# An antibody Fv against a VRR-NUC domain: what the interface asks for

Target, a bacterial VRR-NUC domain-containing protein: MKESEIQAQIRDYLRWTGWFVVKIHQSLGSYRGIADLYALRDGQHVWIEVKRPDGRQSEYQKRFQRDIEKHGGTYILARSVADVEHLAGEKQLQLDRR

Starting antibody Fv, heavy chain (H:) and light chain (L:): VH: QVQLVQSGAEVKKPGSSVKVSCKASGGTFRNYAISWVRQAPGQGLEWMGGIIPSFGATNYAQKFQGRVTITADESTSTAYMELSSLRSEDTAVYYCARGDQPYKEDFAIWGQGTMVTVSS VL: DIQMTQSPSTLSASVGDRVTITCRASRDIDDYLAWYQQKPGKAPKLLIYLANSLQSGVPSRFSGSGSGTEFTLTISSLQPDDFATYYCQQTYNGPPLTFGGGTKVEIK

Predicted structure:
């Protein structure tokens, strides 16, 4: 499965579960190694790097991850929707009760 | 080739509840967004809500919040829609629908529809 | 919620005509729009997804265009099988998923 197809599935899942998801389009002047997706829900912020099962982070991507985590941010390296399923969590239980 | 097969037509009295089933066959179930869409006689399509079975992730249209409950049973590959406090305005054909790819919200696959008639 | 407005509500046409149906969104929805065909007594059938992508098995005389707030479905040469009701649906930013009010294409 192509990396872009995995990314679309992750985006669709997160949006279904209430996340605002932005695709990061890298251009001249972008932070090197910036993640593919940014997700926001109820003040929670998540950076998501998408890879095929056999794909590896670049050195720039590893640096970005370390910088995000050093500053208390959340970074997920995702190879499938399974790696982000937990993000539906407590918010979804509240929606089911309502 | 995936098929969605719904339970049969129902006649209900006002104030009662109805539970419609939607059984998937011929493919995977747990990671597809399954939606319920209704259509009153001579009227348009109305999205009611849906579920992704793998995490029990549900969403409901605001109009039906509090009256509709959508569930799924992975062991039988069956989704359910229960509508309570029925009124005559709830007389409609109820469809289940899903995408042809995981988590897609474009409805490539539809059940045959279930007529629910609410009358006194 | 995002409101979807279709026009016209009813359209009379002859076999061979070029038919255009419009759908307008109450806000910018990028290209997150689908088109469906429905015949009496049958479930809807997906024609177009992501504004202009043709669903597998749908005849090439169907096409979609638009982005943002204004979208069209075009049937290049109307066939007898195309007399039906057509609905648009937005899928922008996940649920709720709302439909347009429909456009009925009738024989002239």
């Amino acid at each position: 499965m192509k990396e872009s197809e995995i990314q679309a599935q992750i985006r669709d899942y997160l949006r279904w579960t209430g996340w605002f998801v932005v695709k990061i389009h890298q251009s001249l002047g972008s932070y090197r190694g910036i993640a593919d997706l940014y997700a926001l829900r109820d003040g929670q912020h998540v950076w998501i790097e998408v890879k095929r099962p056999d794909g590896r982070q670049s050195e720039y991507q590893k640096r970005f991850q370390r910088d995000i985590e050093k500053h208390g941010g959340t970074y997920i390296l995702a190879r499938s929707v399974a790696d982000v399923e937990h993000l539906a969590g407590e918010k979804q239980l509240q929606l089911d009760r309502r | 080739q995936v098929q969605l097969v719904q339970s049969g037509a129902e006649v209900k009295k006002p104030g009662s509840s109805v539970k419609v089933s939607c059984k998937a066959s011929g493919g995977t179930f747990r990671n597809y967004a399954i939606s319920w869409v209704r259509q009153a006689p001579g009227q348009g399509l109305e999205w009611m809500g849906g579920i992704i079975p793998s995490f029990g992730a549900t969403n409901y249209a605001q109009k039906f919040q509090g009256r509709v409950t959508i569930t799924a049973d992975e062991s039988t590959s069956t989704a359910y829609m229960e509508l309570s406090s029925l009124r005559s305005e709830d007389t409609a054909v109820y469809y289940c629908a899903r995408g042809d790819q995981p988590y897609k919200e474009d409805f490539a696959i539809w059940g045959q529809g279930t007529m629910v008639t609410v009358s006194s | 919620d995002i409101q979807m407005t279709q026009s016209p509500s009813t359209l009379s046409a002859s076999v061979g005509d070029r038919v255009t149906i419009t759908c307008r969104a109450s806000r910018d929805i990028d290209d997150y729009l689908a088109w469906y065909q429905q015949k009496p007594g049958k479930a809807p059938k997906l024609l177009i997804y992501l504004a202009n992508s043709l669903q597998s098995g749908v005849p090439s005389r169907f096409s979609g265009s638009g982005s943002g707030t204004e979208f069209t479905l075009t049937i290049s040469s109307l066939q007898p099988d195309d007399f039906a009701t057509y609905y648009c649906q937005q899928t922008y930013n996940g649920p709720p998923l709302t439909f347009g009010g429909g456009t009925k294409v009738e024989i002239k």

## The site

VRR-NUC domains belong to a family of nucleases; the sequence shown may be one domain of a larger protein. Residues are numbered sequentially along each chain, not by an antibody scheme. Structures and outcomes alike are computed, the latter by comparing interface scores from a structure prediction model, and nothing here is measured.

The starting antibody sits on a helical surface centred on target Trp16. H:Ala33, H:Ile52, H:Ala57, H:Asn59, H:Glu105 and L:Pro95 all touch that tryptophan. Around it, H:Tyr103 reaches target Gln9, Asp12, Tyr13 and Val81, H:Phe55 rests against Ala88, and L:Tyr32 hydrogen-bonds to Arg15. The surface therefore offers a large aromatic ring with charged residues close by.

## CDR-H2 and the tryptophan patch

The first variant changes one CDR-H2 residue, alanine H:57 to isoleucine. With this replacement, the binder is expected to bind more tightly, and it becomes the reference. H:Ala57 offers only a backbone hydrogen bond to target Trp16, whereas H:Ile57 lies against Tyr13 and Thr17. The larger hydrophobic side chain probably covers more of the helix.

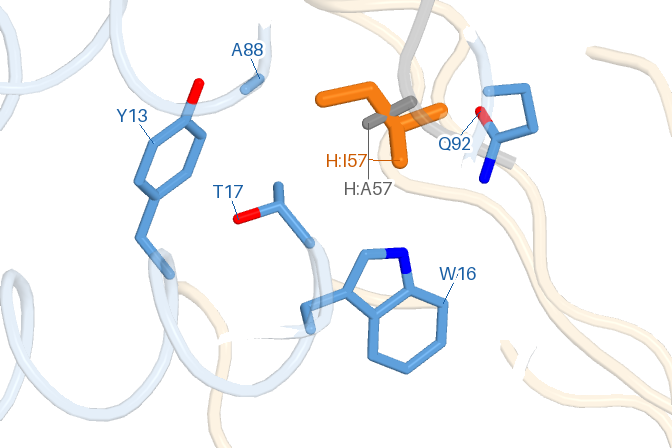
Close-up of alanine H:57 to isoleucine, old side chain gray, new one orange and target residues blue, including Tyr13, Trp16 and Thr17. These views use one predicted model apiece and draw its polar contacts as dashes; the discussion ignores those that don't recur across predictions.

The next variant combines phenylalanine H:55 to asparagine in CDR-H2, glutamate H:105 to leucine in CDR-H3 and proline L:95 to glutamine in CDR-L3. Next to the reference, it is predicted to bind the target better, and all three replacements are carried forward. H:Asn55 trades packing against target Tyr13 and Glu85 for a hydrogen bond to Tyr13. H:Leu105 touches Arg15 as well as Trp16, and L:Gln95 hydrogen-bonds to Lys91 and the Trp16 backbone. Leucine probably suits the tryptophan better than a charged glutamate does, but the pose shifts and the three effects cannot be separated.

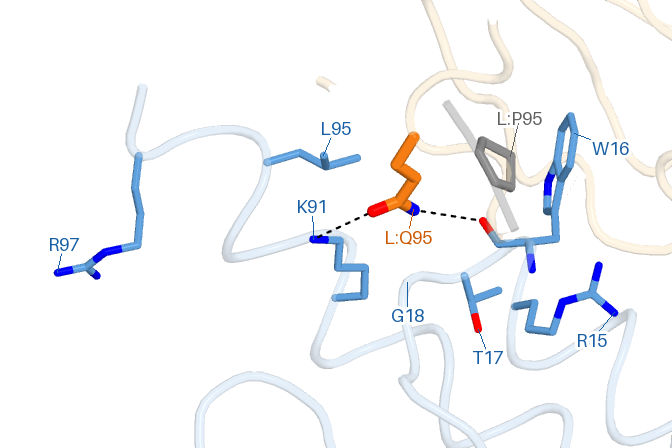
Close-up of proline L:95 to glutamine, with target Trp16 and Lys91 among the residues drawn.

Another triple variant carries serine H:35 to valine, glycine H:50 to valine and proline H:102 to glutamate. It should bind the target far less tightly than the reference, which stays in place. Both valines now touch target Trp16, which their predecessors only approached, and H:Glu102 hydrogen-bonds to Gln9 where proline made a nonpolar contact. Meanwhile H:Trp47 and H:Asn59 lose their packing against Trp16. The added bulk may disturb the fit around the ring, though the contacts alone do not account for so large a drop.

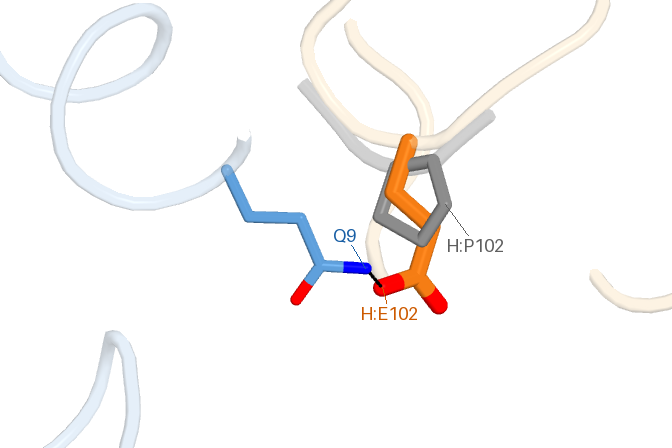
Close-up of proline H:102 to glutamate, with target Gln9.

## The two CDR3 loops

In CDR-L3, a single replacement takes tyrosine L:92 to valine. With it, the binder is expected to bind far less tightly, so the reference is unchanged. L:Tyr92 rests against target Phe20 and makes a backbone hydrogen bond to Arg15; L:Val92 keeps no steady contact with the target. Losing the aromatic ring is a likely cause, even though L:Tyr32 picks up hydrogen bonds to Arg11 and Arg15.

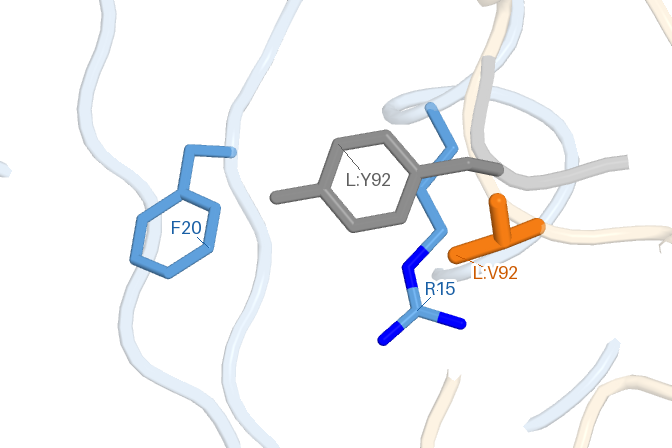
Close-up of tyrosine L:92 to valine, with target Arg15 and Phe20.

At the start of CDR-H3, the following variant has glycine H:99 to serine. Next to the reference, it is predicted to bind the target about equally well, and it is not carried forward. Neither residue makes steady contact with the target, which fits the small effect. Some contacts rearrange elsewhere: L:Tyr32 gains a hydrogen bond to Arg15, while H:Tyr103 no longer packs against Asp12.

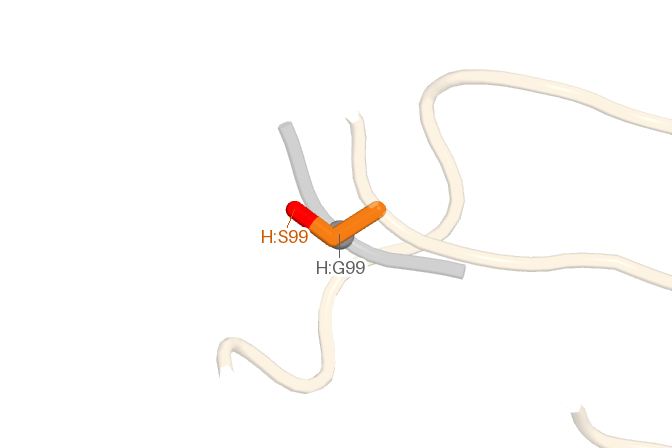
Close-up of glycine H:99 to serine, where no target residue is close enough to be drawn.

Further along the same loop, leucine H:105 is replaced by valine. The variant should bind the target far less tightly than the reference, which remains as it was. H:Leu105 spans target Arg15 and Trp16, while H:Val105 touches only Trp16. Valine is shorter and probably fills the space less well. The pose also shifts, and H:Trp47 loses its contact with Trp16.

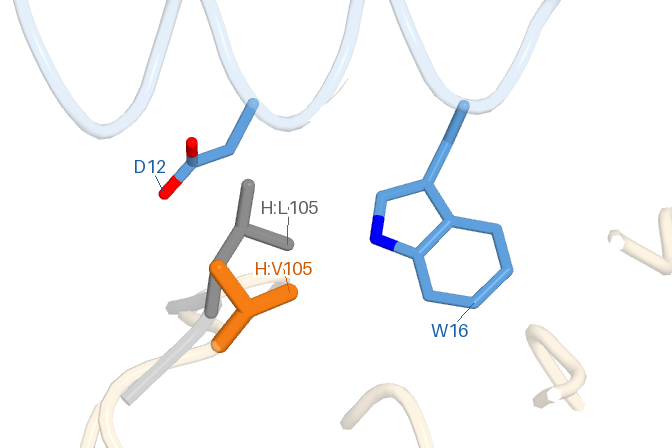
Close-up of leucine H:105 to valine, the old binder laid onto the new pose, with target Asp12 and Trp16.

A further variant joins lysine H:104 to aspartate, threonine L:91 to aspartate and tyrosine L:92 to asparagine. With these replacements, the binder is expected to bind far less tightly, and the reference holds. Before the change, L:Thr91 and L:Tyr92 both make backbone hydrogen bonds to target Arg15, and L:Tyr92 also covers Phe20. Afterwards the model settles on no reliable pose, so the new contacts cannot be read. Asparagine, like valine, lacks the tyrosine's ring, but the blame cannot be divided among the three.

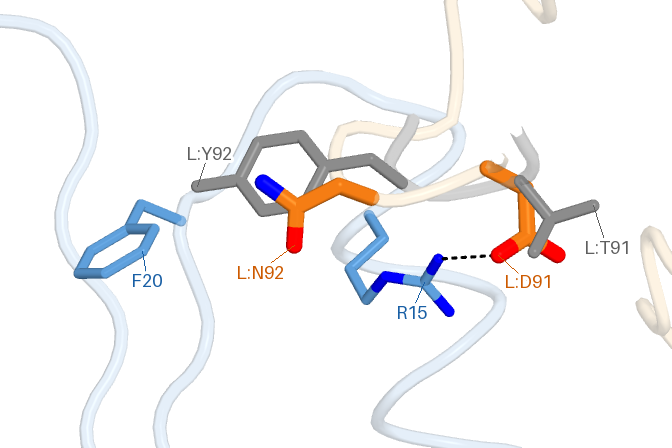
Close-up of threonine L:91 to aspartate and tyrosine L:92 to asparagine, with target Arg15 and Phe20.

## The CDR1 loops and the charged rim

The CDR1 loops change together in a variant with asparagine H:31 to arginine, isoleucine L:29 to valine and aspartate L:31 to asparagine. Next to the reference, it is predicted to bind the target better, and it becomes the new reference. H:Asn31 had no steady contact, whereas H:Arg31 forms a salt bridge with target Glu85, a natural pairing of opposite charges. L:Val29 touches nothing on the target, and L:Asn31 only comes near Lys23. The arginine is the likeliest contributor, but the pose shifts and no variant tests it alone.

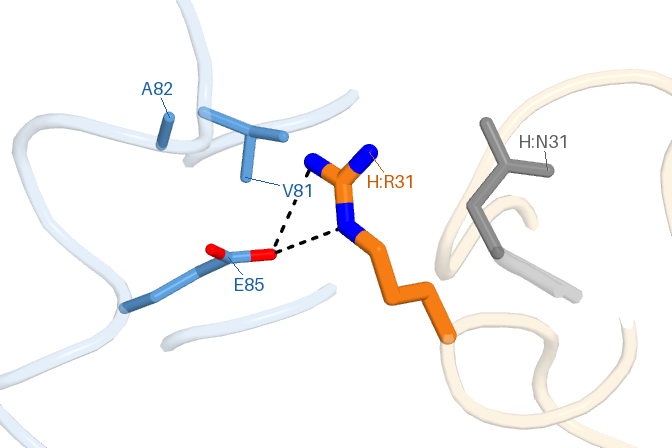
Close-up of asparagine H:31 to arginine, with target Val81, Ala82 and Glu85.

Next come asparagine H:59 to phenylalanine, aspartate L:30 to alanine and tyrosine L:32 to aspartate. This variant should bind the target far less tightly than the reference, so none of the three is kept. H:Phe59 still packs against target Trp16 but gives up the side-chain hydrogen bond to its backbone. L:Ala30 cannot replace the salt bridge that L:Asp30 makes with Lys23. L:Asp32 gains one with Arg15 but gives up tyrosine's contacts with Ala8 and Arg11. The lost polar partners probably matter, though the shares are unknown.

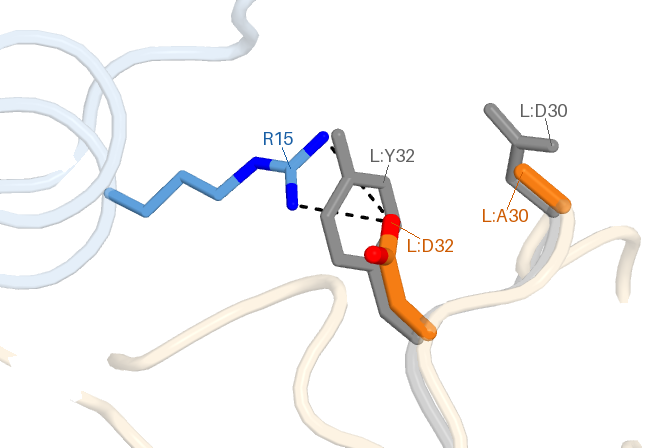
Close-up of tyrosine L:32 to aspartate and aspartate L:30 to alanine, the old binder laid onto the new pose, with target Arg15.

## The heavy-chain surface facing Trp16

Threonine H:58 to lysine, leucine H:105 to phenylalanine and asparagine L:93 to tryptophan make up the next variant. With them, the binder is expected to bind far less tightly, and the reference stays. H:Phe105 touches the same target residues as leucine, Asp12 and Trp16. H:Lys58 remains only close to Trp16, and L:Trp93 now packs against Arg15. These contacts do not explain the loss.

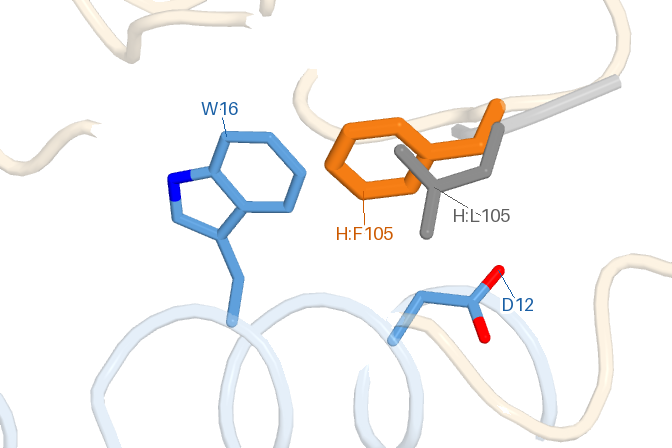
Close-up of leucine H:105 to phenylalanine, with target Asp12 and Trp16.

In CDR-H2, glycine H:50 to threonine is tested alone. Next to the reference, this variant is predicted to bind the target far worse, and the glycine is retained. H:Gly50 lies near target Trp16 without firm contact; with threonine, no dependable pose emerges. A side chain where glycine has none probably crowds the ring.

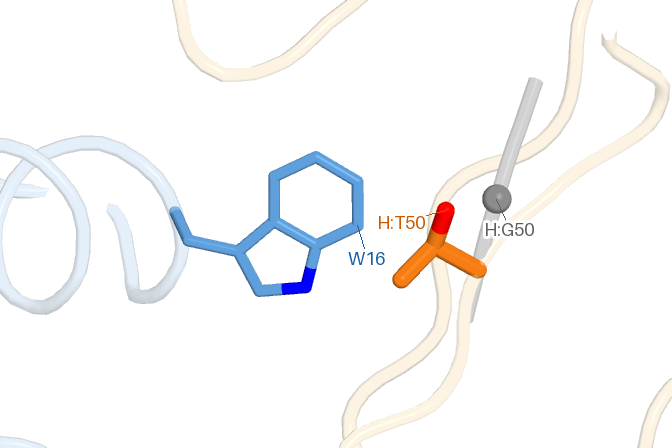
Close-up of glycine H:50 to threonine, with target Trp16.

Glycine H:50 to serine then appears with aspartate L:30 to histidine and tyrosine L:92 to aspartate. The variant should bind the target far less tightly than the reference, which is unchanged. H:Ser50 packs against target Trp16, but H:Trp47 loses its place there. L:His30 drops the salt bridge with Lys23, and L:Asp92 exchanges backbone hydrogen bonds to Arg11 and Arg15 for a salt bridge with Arg15. One new charge pair evidently does not offset the other changes, in a pose that has moved.

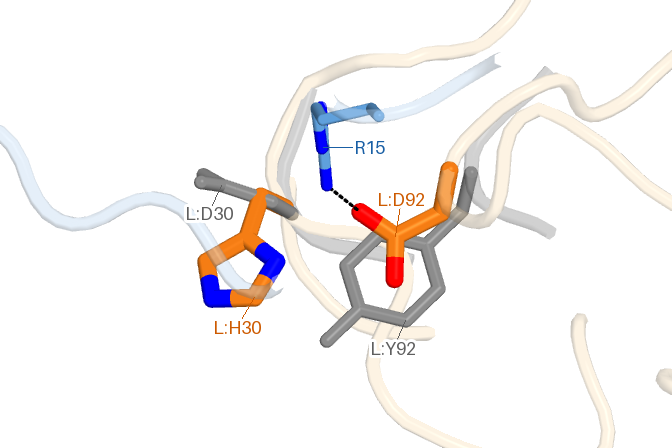
Close-up of tyrosine L:92 to aspartate and aspartate L:30 to histidine, the old binder laid onto the new pose, with target Arg15.

## The light chain beside the target's arginines

Here leucine L:50 becomes arginine, threonine L:91 valine and tyrosine L:92 tryptophan. With these replacements, the binder is expected to bind less tightly, and the reference is kept. L:Leu50 rests against target Glu5 and Ala8; L:Arg50 comes close to Arg11, where like charges probably repel. L:Trp92 moves to Phe20, giving up Arg11 and Arg15. The pose shifts, and H:Arg31 loses its salt bridge with Glu85.

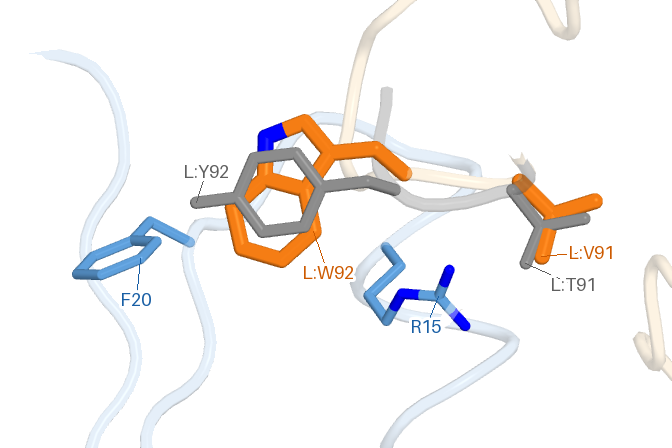
Close-up of tyrosine L:92 to tryptophan and threonine L:91 to valine, the old binder laid onto the new pose, with target Arg15 and Phe20.

## CDR-H3 and the framework behind it

Leucine H:105 to lysine is another single replacement. Next to the reference, it is predicted to bind the target far worse, so leucine remains. H:Lys105 still touches target Trp16 but no longer Asp12, and the shifted pose costs H:Arg31 its salt bridge with Glu85. A charged chain is probably a poorer match for this largely nonpolar contact.

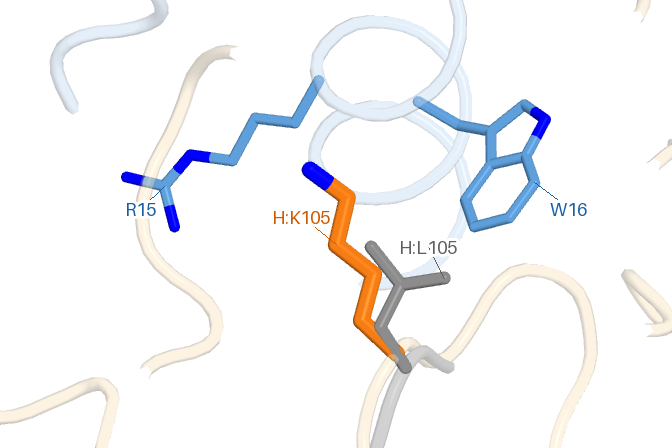
Close-up of leucine H:105 to lysine, the old binder laid onto the new pose, with target Arg15 and Trp16.

A broader CDR-H3 variant has proline H:102 to glycine, tyrosine H:103 to isoleucine and leucine H:105 to arginine. It should bind the target far less tightly than the reference, which stands. H:Tyr103 packs against target Tyr13, Val81 and Glu85 and hydrogen-bonds to Glu85, a bond isoleucine's side chain cannot make. The model gives no trustworthy pose for the variant, so the individual losses stay unresolved.

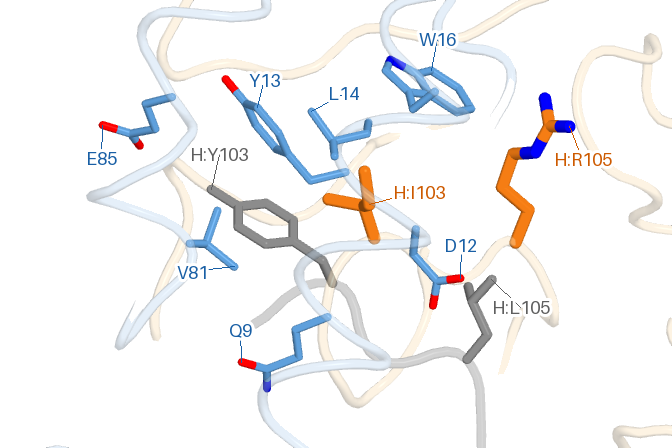
Close-up of tyrosine H:103 to isoleucine and leucine H:105 to arginine, with target residues including Asp12, Tyr13, Trp16 and Glu85.

Behind the loops, at the end of CDR-H1, serine H:35 is replaced by tyrosine. With this replacement, the binder is expected to bind far less tightly, and serine is retained. H:Tyr35 gains packing against target Trp16, yet L:Leu50 loses Ala8, L:Tyr92 loses its packing against Arg11, and H:Pro102 loses its backbone hydrogen bond to Gln9. The much larger side chain probably forces its neighbours to adjust.

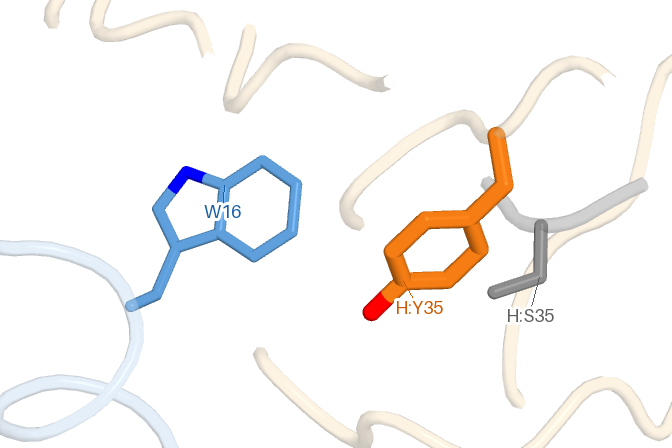
Close-up of serine H:35 to tyrosine, with target Trp16.

Arginine H:31 to histidine, leucine H:105 to tryptophan and aspartate L:30 to glutamine are combined next. Next to the reference, this variant is predicted to bind the target worse, and it is not carried forward. H:His31 only approaches target Glu85, and L:Gln30 loses Lys23, so two salt bridges vanish. H:Trp105 still reaches Asp12 and Trp16. The missing charge pairs probably contribute, but the pose shifts too.

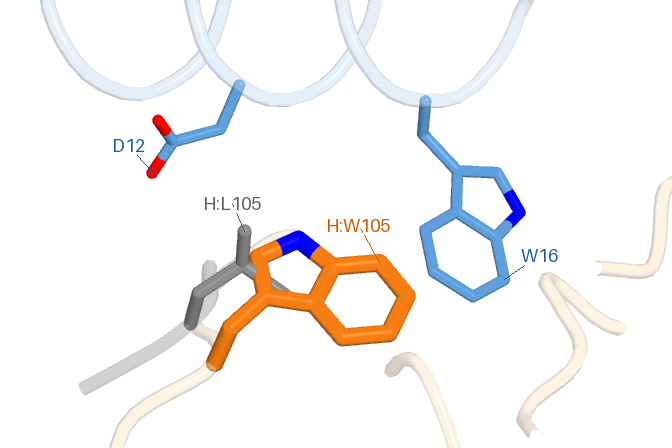
Close-up of leucine H:105 to tryptophan, with target Asp12 and Trp16.

## The final design

The best design is the reference set by the CDR1 variant, and it is predicted to bind far better than the start. It carries H:Arg31, H:Asn55, H:Ile57, H:Leu105, L:Val29, L:Asn31 and L:Gln95.

Final antibody Fv: VH: QVQLVQSGAEVKKPGSSVKVSCKASGGTFRRYAISWVRQAPGQGLEWMGGIIPSNGITNYAQKFQGRVTITADESTSTAYMELSSLRSEDTAVYYCARGDQPYKLDFAIWGQGTMVTVSS VL: DIQMTQSPSTLSASVGDRVTITCRASRDVDNYLAWYQQKPGKAPKLLIYLANSLQSGVPSRFSGSGSGTEFTLTISSLQPDDFATYYCQQTYNGQPLTFGGGTKVEIK

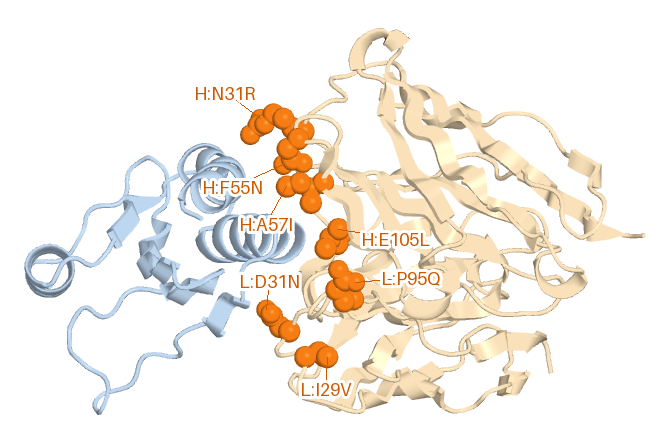
The whole final complex, target pale blue and binder pale orange, with the side chains that differ from the start as orange spheres.

## What this target wants from a binder

The predictions favor a close, mostly nonpolar fit around target Trp16, framed by matched charges. Isoleucine at H:57 is the clearest gain, because it was tested alone. At H:105 leucine is favored: valine and lysine each fail alone, while phenylalanine, arginine and tryptophan fail only in combinations. H:Asn59 adds packing and a hydrogen bond to Trp16, and its one replacement came in company.

Small residues belong behind this contact. Threonine at H:50 and tyrosine at H:35 are each strongly disfavored alone, so touching Trp16 more is not enough.

At the rim, an arginine at H:31 facing Glu85 and an aspartate at L:30 facing Lys23 look useful, though neither was isolated. H:Tyr103 fits the surface around Tyr13, Val81 and Glu85, with the same caution. On the light chain, tyrosine at L:92 is best kept; valine fails alone, and asparagine, aspartate and tryptophan fail in company. A nonpolar L:50 seems preferable to a positive charge beside Arg11.

H:Asn55 and L:Gln95 arrived with a better variant but make no listed contact in the final model, so their value remains open.